# Side-chain choices in a minibinder for an HU family protein

The target is an HU family DNA-binding protein from Nioella sp.

Target sequence: MKDNQADDAIETEEARAAFKMKDLMEAIASQSELKRSDLREAAGLVCDALGAALAEGRSLQLPGLGKITERRRESKPSGELIVARIKLAKPAETGSGASDEEE

Starting minibinder: SLELVEAALKALVKYVRELFSEIADDDDDEDPYIDLVAVVSDKGVKLAFKPGKGDPDSDIDELASLDDEDIEELASAFLSAFISAIDELS

Co-folded model of the target and the binder:
């Protein structure tokens, strides 16, 4: 009974967004968000793999995207910055040899 | 899961090709392209795509000059769109 007078813990919900039973129930109810967490993890794995390959100085050849080639690399305090260009495979332009290479 | 990663790869291709299609629709038949900017560190990879048209060397210089907040904003926007695209395909 007197333990229910943990006023700081209860009242902080309104003033400081305290972590109370309501917040815990919201976290549990967001289990339907488990799919979104998995999606984010998959996206992260793809980004990490692409970044690692680029950091090694590799060009990428990916189905549907074509070729990705490094254009600029700079060391920055936040990490290695790499700028690359995507040369898309353009099946709509395969009818004429001149349209592939717009020199 | 591996199936979800495969969907992510397909979603990435679709995302990039839609960006390219949007800029290729312009009447200006200049040489459209997509650039990728990545910042790789021990904290992970931040990745974004920027469609471009016209002078590709100027666009590369601009991307290389972005500060950390600009890169974070671009990468966060890309990641949000990428996750949504994966959800759509899965």
């Amino acid at each position: 009974m007197k333990d229910n007078q943990a006023d700081d813990a209860i009242e902080t919900e309104e003033a400081r967004a305290a972590f109370k039973m309501k917040d815990l129930m919201e976290a549990i109810a967001s289990q339907s968000e488990l799919k979104r967490s998995d999606l984010r993890e998959a996206a992260g794995l793809v980004c990490d793999a692409l970044g690692a390959a680029l950091a090694e100085g590799r060009s990428l050849q990916l189905p549907g995207l074509g070729k990705i080639t490094e254009r600029r690399r700079e060391s920055k305090p936040s990490g290695e910055l790499i700028v690359a260009r995507i040369k898309l495979a353009k099946p709509a332009e395969t009818g004429s040899g001149a349209s592939d290479e717009e020199e | 899961s591996l199936e979800l990663v495969e969907a992510a790869l397909k979603a990435l291709v679709k995302y990039v090709r839609e960006l390219f299609s949007e800029i290729a629709d312009d009447d200006d038949d200049e040489d459209p392209y997509i650039d990728l900017v990545a910042v790789v560190s021990d904290k992970g990879v931040k990745l974004a795509f920027k469609p471009g048209k016209g002078d590709p060397d100027s666009d590369i210089d601009e991307l290389a000059s972005l500060d950390d907040e600009d890169i974070e904003e671009l990468a966060s926007a890309f990641l949000s769109a990428f996750i949504s695209a994966i959800d759509e395909l899965s």

Every structure and binding outcome here is computed, and none is measured.

## The central strand and its flanking helices

The binder's Ala38, in strand 1, makes a backbone hydrogen bond with target Ile82, while its Phe82, in helix 3, rests on target Ala43, Val46 and Cys47. Where does A38M with F82S belong: stronger binder, weaker binder or no change?

A much weaker binder, by prediction. Met38 keeps the backbone bond and adds contact with target Gly51, Leu54 and Ile82, but Ser82 holds nothing steadily. Losing the aromatic ring probably outweighs the new packing, though neither substitution is tested alone. The starting design stays.

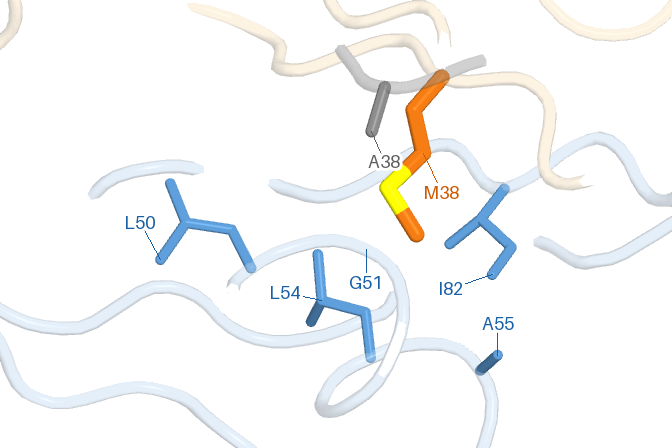
A38M, with the old side chain gray, the new one orange, and target Gly51, Leu54 and Ile82 among the residues in blue. These views use one predicted model apiece and draw its polar contacts as dashes; the text goes by what most predictions agree on, which may be fewer bonds.

Binder Val39, in strand 1, touches target Gly79 and Leu81, and binder Asp68, in helix 3, hydrogen-bonds to target Ser78. What should V39F with D68E do to complex formation?

Complex formation is predicted to be favored. Phe39 spreads across target Lys76 and Ser78 through Leu81. Glu68 lies along target Lys76 to Ser78, bonding to both the side chain and backbone of the serine. Greater reach plausibly lets them cover this strand and loop more fully. Both substitutions are carried forward in the best design so far.

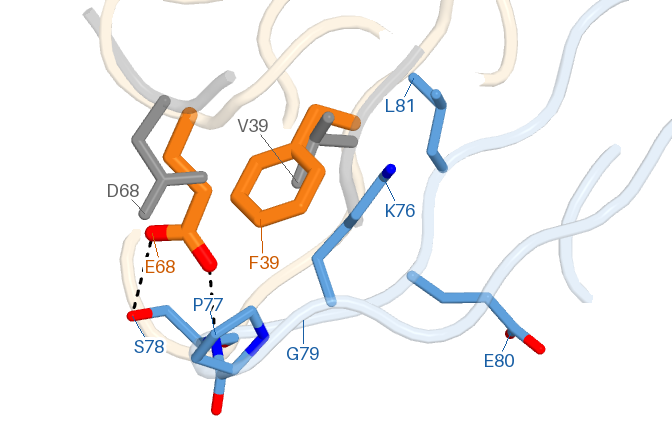
V39F and D68E beside target residues Lys76 through Leu81.

In binder helix 1, Val5 grazes target Ala42, Leu45 and Val46, while Arg17 bonds to the backbone of target Gly64 and Ala89 and touches Pro91. Before V5A and R17I go on an order sheet, do they hurt binding?

Yes, predicted binding suffers greatly. Ile17 only brushes target Gly64, and its hydrocarbon side chain cannot replace arginine's hydrogen bonds. Binder Ala5 and Leu9 now meet target Met25, while binder Leu4 leaves target Asp38 and Leu39, suggesting that the helix sits differently.

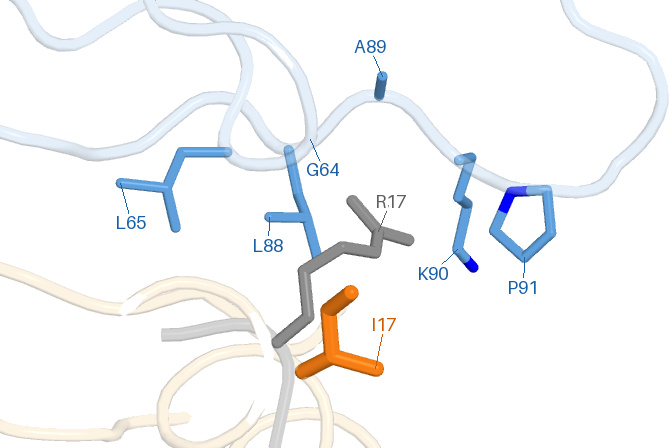
R17I near target Gly64, Ala89 and Pro91.

In binder helix 3, Ile71 contacts target Leu81, and Ile83 contacts target Leu39 and Arg40. Does I71P with I83T give a stronger binder, a weaker one or no change?

A far weaker one is expected. Neither new residue keeps a steady hold on the target. Proline can disturb a helix and threonine offers less nonpolar surface than isoleucine, so either could be responsible.

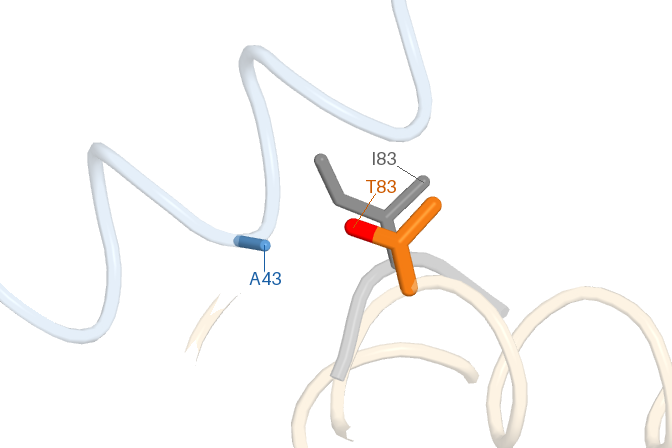
I83T near target Ala43, with the old binder overlaid on the new pose.

Binder Val16, in helix 1, touches target Leu65. In binder strand 1, Val37 touches target Leu81 and Phe39 covers target Lys76 and Ser78 through Leu81. How should V16R, V37T and F39M affect complex formation?

It is predicted to be strongly disfavored. Arg16 touches target Leu65 and Leu88 and bonds to the Gly64 backbone, but binder Arg17 loses its own bond there. Thr37 retains target Leu81, while Met39 gives up target Ser78. The design may pay for putting charge beside leucines while merely trading one hydrogen bond for another.

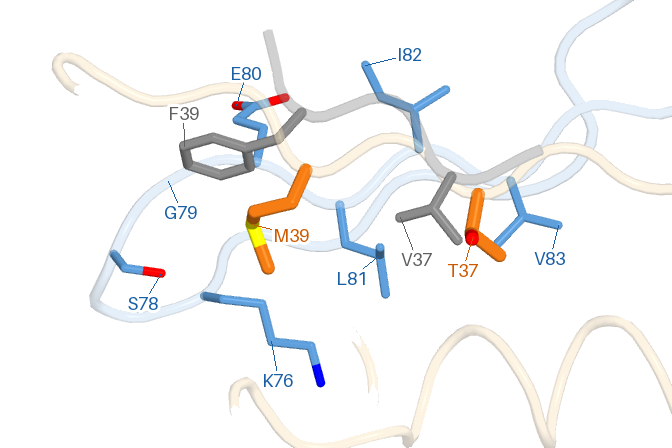
F39M and V37T with target Lys76, Ser78, Leu81 and Val83.

## Around target Arg85 and the neighboring surfaces

Binder Ala8, in helix 1, sits against target Ala42, and binder Asp35, in strand 1, forms a salt bridge with target Arg85. Would ordering A8V with D35E cost any binding?

Yes, modelled binding falls sharply. Val8 contacts target Ala42, Ala43 and Val46, but binder Phe82 loses Val46. Glu35 touches target Val83 and drops the salt bridge despite keeping its charge. One possibility is that the bulkier valine pushes closely fitted helices apart.

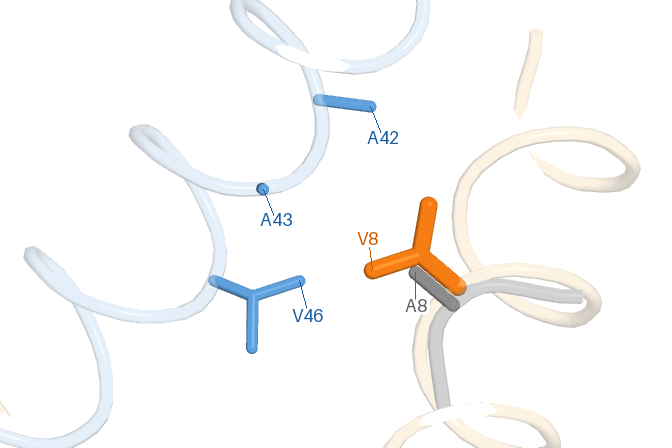
A8V against target Ala42, Ala43 and Val46, with the old binder laid over the new pose.

Binder Asp35 pairs with target Arg85, and binder Ile71 leans on target Leu81. Which bin takes D35Y with I71P: stronger, weaker or unchanged?

Weaker, by a large predicted margin. Tyr35 lies against target Arg85 without a charge pairing, and Pro71 has no steady partner. Binder Val40 and Val45 also lose target Gly51 and Cys47, respectively. Proline has now appeared at this position in two poor designs, which casts suspicion on it without isolating it.

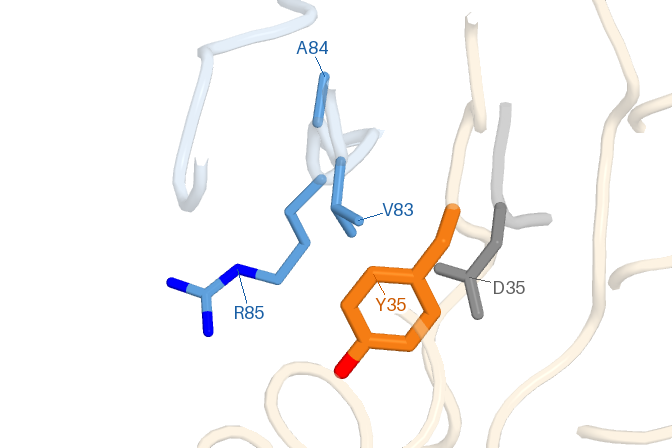
D35Y beside target Val83, Ala84 and Arg85.

Binder Arg17 bonds to target Gly64 and Ala89. The binder's Leu63, in helix 2, touches target Val83, and its Leu66, in the following loop, bonds through its backbone to target Lys76. What is the outlook for complex formation with R17M, L63Q and L66A?

It is predicted to be heavily disfavored. Met17 touches target Leu88, but Gln63 and Ala66 make no lasting contact. Binder Ile60 also leaves target Arg71 and Arg72, and binder Ala64 loses its bond to target Lys76. Helix 2 appears to loosen alongside the loss of arginine's bonds.

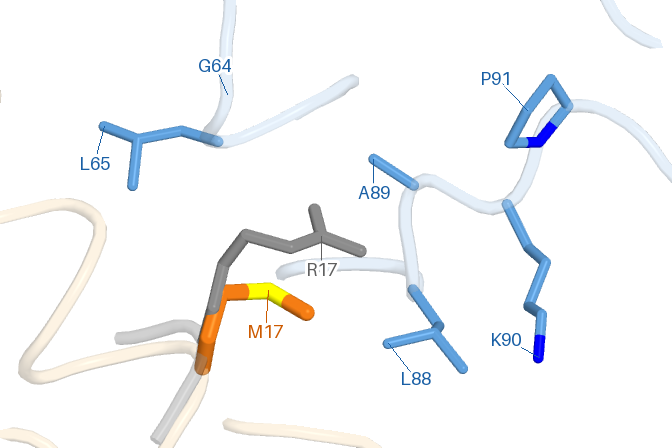
R17M among target Gly64, Leu88 and Ala89.

D35Q and I71V again replace the binder's partners for target Arg85 and Leu81. Before they are ordered, do they hurt binding?

No, the prediction is essentially neutral, and the best design so far is retained. Gln35 only skims target Arg85 and its neighbors, and Val71 is just within reach of target Leu81. The salt bridge therefore seems dispensable here, which suggests that its loss alone does not explain the earlier setbacks.

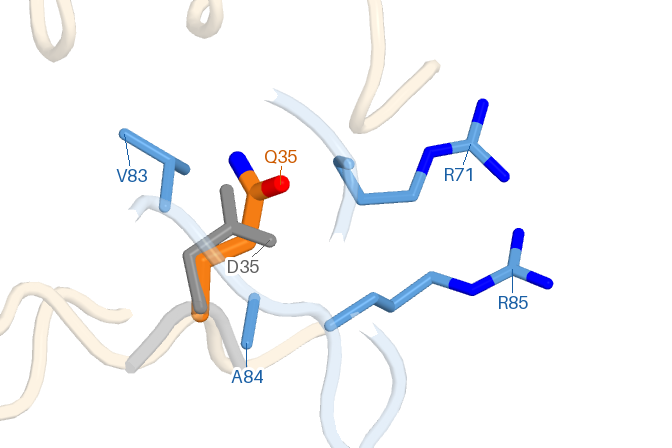
D35Q near target Arg71, Val83 and Arg85.

## The strand pairing and the helical faces

In binder strand 1, Ala38 and Val40 pair with the backbone of target Ile82 and Glu80, respectively. Val40 also touches target Gly51 and Ala55, and Phe39 covers the target stretch around Gly79. Is the binder with A38I, F39L and V40E stronger, weaker or no different?

Weaker, as modelled. Both backbone pairings survive, and Ile38 gains contact with target Gly51, Leu54 and Ile82. However, Leu39 touches only target Gly79, and Glu40 sits close to target Glu80. Reduced coverage and repulsion between like charges are the likely costs.

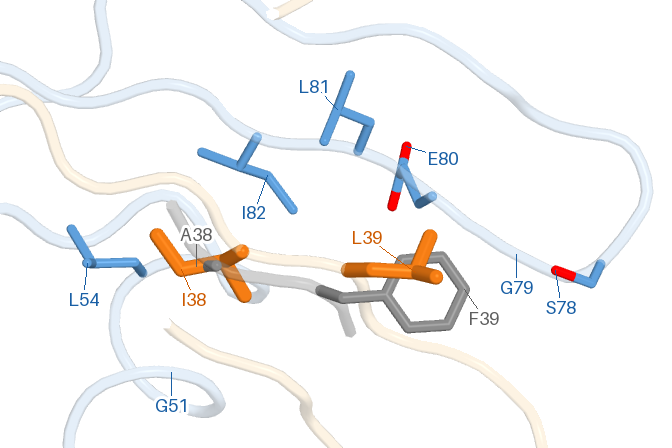
F39L and A38I with target Gly51, Leu54, Gly79 and Ile82.

Binder Ala8 touches target Ala42, binder Val13 in the same helix touches target Gly64 and Leu65, and binder Ile71 touches target Leu81. What do A8Y, V13Y and I71F mean for complex formation?

It is predicted to become far less favorable. Tyr8 meets target Ala42, Ala43 and Val46, Tyr13 keeps valine's partners, and Phe71 finds no steady contact. Binder Arg17 loses its bond to target Gly64. The rings may be too bulky for these sites, though their separate effects are unknown.

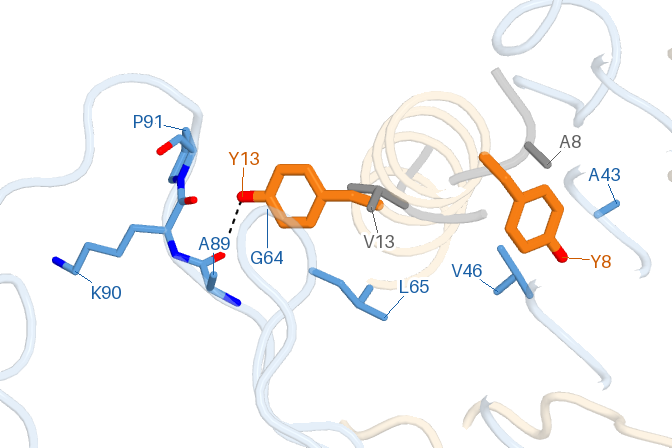
V13Y and A8Y near target Ala43, Val46, Gly64 and Leu65, with the old binder superimposed on the new pose.

Binder Arg17 bonds to target Gly64 and Ala89, while binder Leu79, in helix 3, lightly brushes target Ala43. If R17M with L79E were up for ordering, would it harm binding?

Yes, binding is expected to suffer. Met17 again exchanges the hydrogen bonds for contact with target Leu88, and Glu79 has no stable partner. The missing bonds are a plausible cause, but a new charge near a nonpolar surface could contribute.

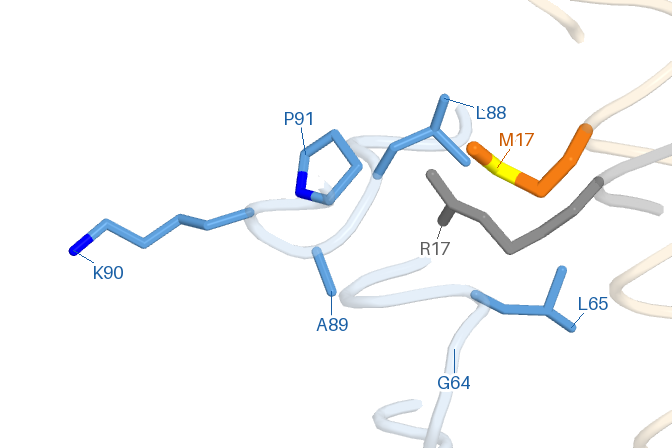
R17M beside target Gly64, Leu88 and Pro91.

Binder Leu12, in helix 1, makes glancing contact with target Val46, Leu50 and Leu65, while binder Phe82 rests on target Ala43, Val46 and Cys47. Should L12A with F82W be filed under stronger, weaker or no change?

Much weaker, in the prediction. Ala12 loses touch with the target, while Trp82 keeps phenylalanine's partners. These contacts alone do not explain so large a drop. A cavity left by leucine or crowding by tryptophan might.

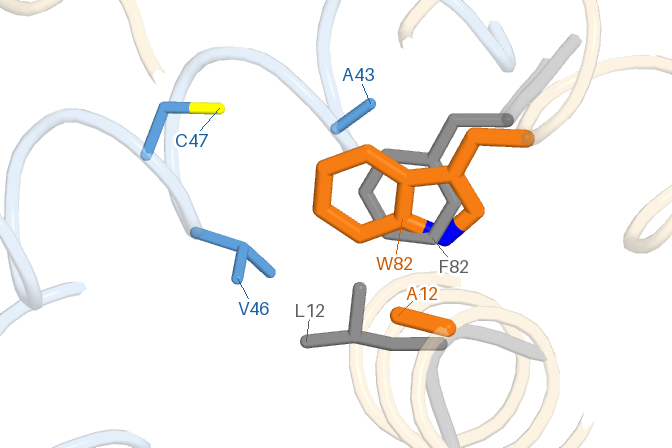
F82W and L12A with target Ala43, Val46 and Cys47, the old binder overlaid on the new pose.

## Helix 2 and the binder's sheet

Binder Arg17 bonds to target Gly64 and Ala89. The binder's Ala64, in helix 2, touches target Glu74 and bonds through its backbone to target Lys76, while its terminal Ser90 grazes target Lys35 and Leu39. How should complex formation respond to R17S, A64P and S90K?

It is predicted to be disfavored. Lys90 settles against target Leu39, but Ser17 and Pro64 have no steady contacts. Serine is probably too short to stand in for arginine, and proline may distort the backbone that engages target Lys76.

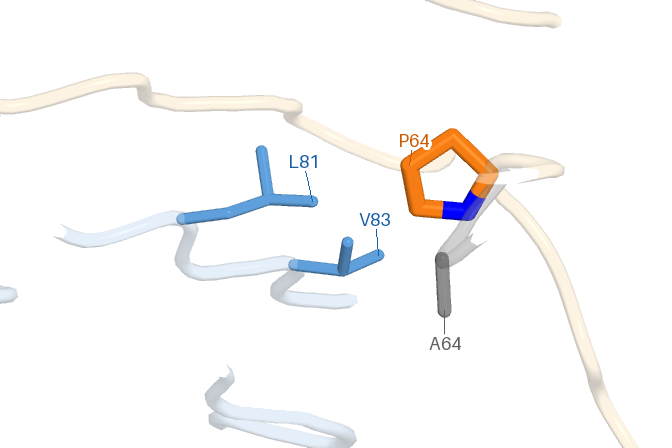
A64P near target Leu81 and Val83, with the old binder laid over the new pose.

In binder strand 1, Leu36 touches target Leu54, Ile68 and Ile86 and pairs with the Ala84 backbone, while Ala38 pairs with target Ile82. Binder Val45, in strand 2, contacts target Cys47, Asp48 and Gly51. Before L36M, A38V and V45T join an order, do they hurt binding?

No, they are predicted to help. Met36 adds side-chain contact with target Leu50 and Ala84, and Val38 with target Leu54 and Ile82, both keeping their backbone pairing. Thr45 retains target Cys47, Gly51 and a backbone bond to Asp48. Fuller packing of this hydrophobic patch is the likely benefit, though no single substitution can take the credit. All three enter the best design so far.

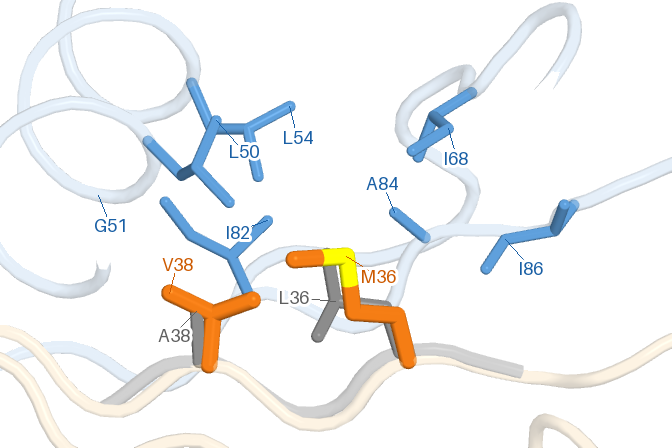
L36M and A38V among target Leu50, Leu54, Ile68, Ile82 and Ala84.

Binder Asp35 pairs with target Arg85, and binder Ile60, in helix 2, lies against target Arg71, Arg72, Val83 and Arg85. Binder Ser80, in helix 3, has no steady contact. Do D35N, I60E and S80E sort as stronger, weaker or no change?

Essentially no change is predicted, so they are not kept. Glu60 forms salt bridges with target Arg71 and Arg72, and the binder's new Glu80 with target Arg36. Asn35 and Glu60 both lose target Arg85. The new pairings may only offset those losses and the cost of stripping water from charges.

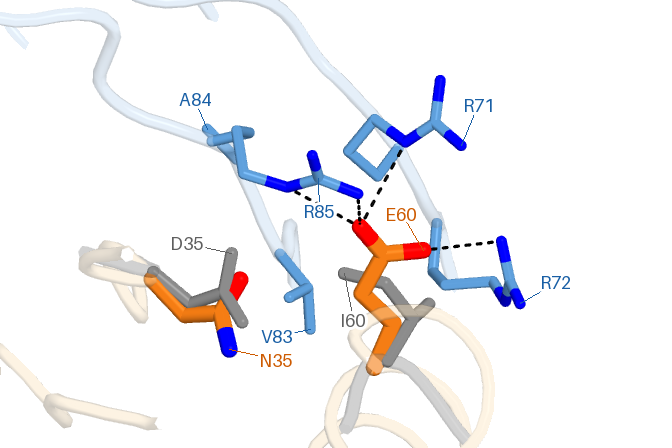
I60E and D35N with target Arg71, Arg72, Val83 and Arg85.

## The interface as a whole

The best design overall carries L36M, A38V, V39F, V45T and D68E. It is predicted to bind better than the start, with a confidently modelled interface.

Final sequence: SLELVEAALKALVKYVRELFSEIADDDDDEDPYIDMVVFVSDKGTKLAFKPGKGDPDSDIDELASLDEEDIEELASAFLSAFISAIDELS

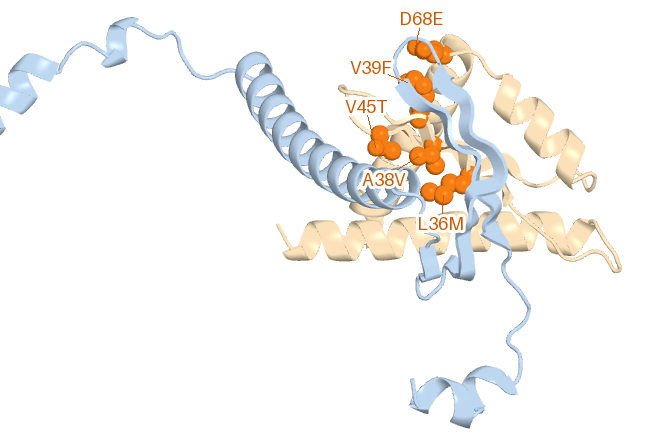
The final complex, with the target pale blue, the binder pale orange and side chains that differ from the start as orange spheres.

The predictions favor a binder strand whose residues 34, 36, 38 and 40 pair with the backbone of target Ile86, Ala84, Ile82 and Glu80. Along it, they favor hydrophobic Met36 and Val38 facing target Leu54, and aromatic Phe39, together with Glu68 from helix 3, covering the target loop around Ser78.

On the binder's helices, the favored designs keep a small residue at 8, a long hydrogen-bond donor at 17, leucine at 12 and 63, and Phe82 and Ile83 against the target helix running from Leu39 to Val46. Salt bridges from binder positions 35, 60 and 80 appear to matter less.

The predictions argue against proline at binder positions 64 and 71, extra bulk at 8, a negative charge at 40, and either serine or tryptophan at 82. Each of these lessons is an inference from substitutions made in combination.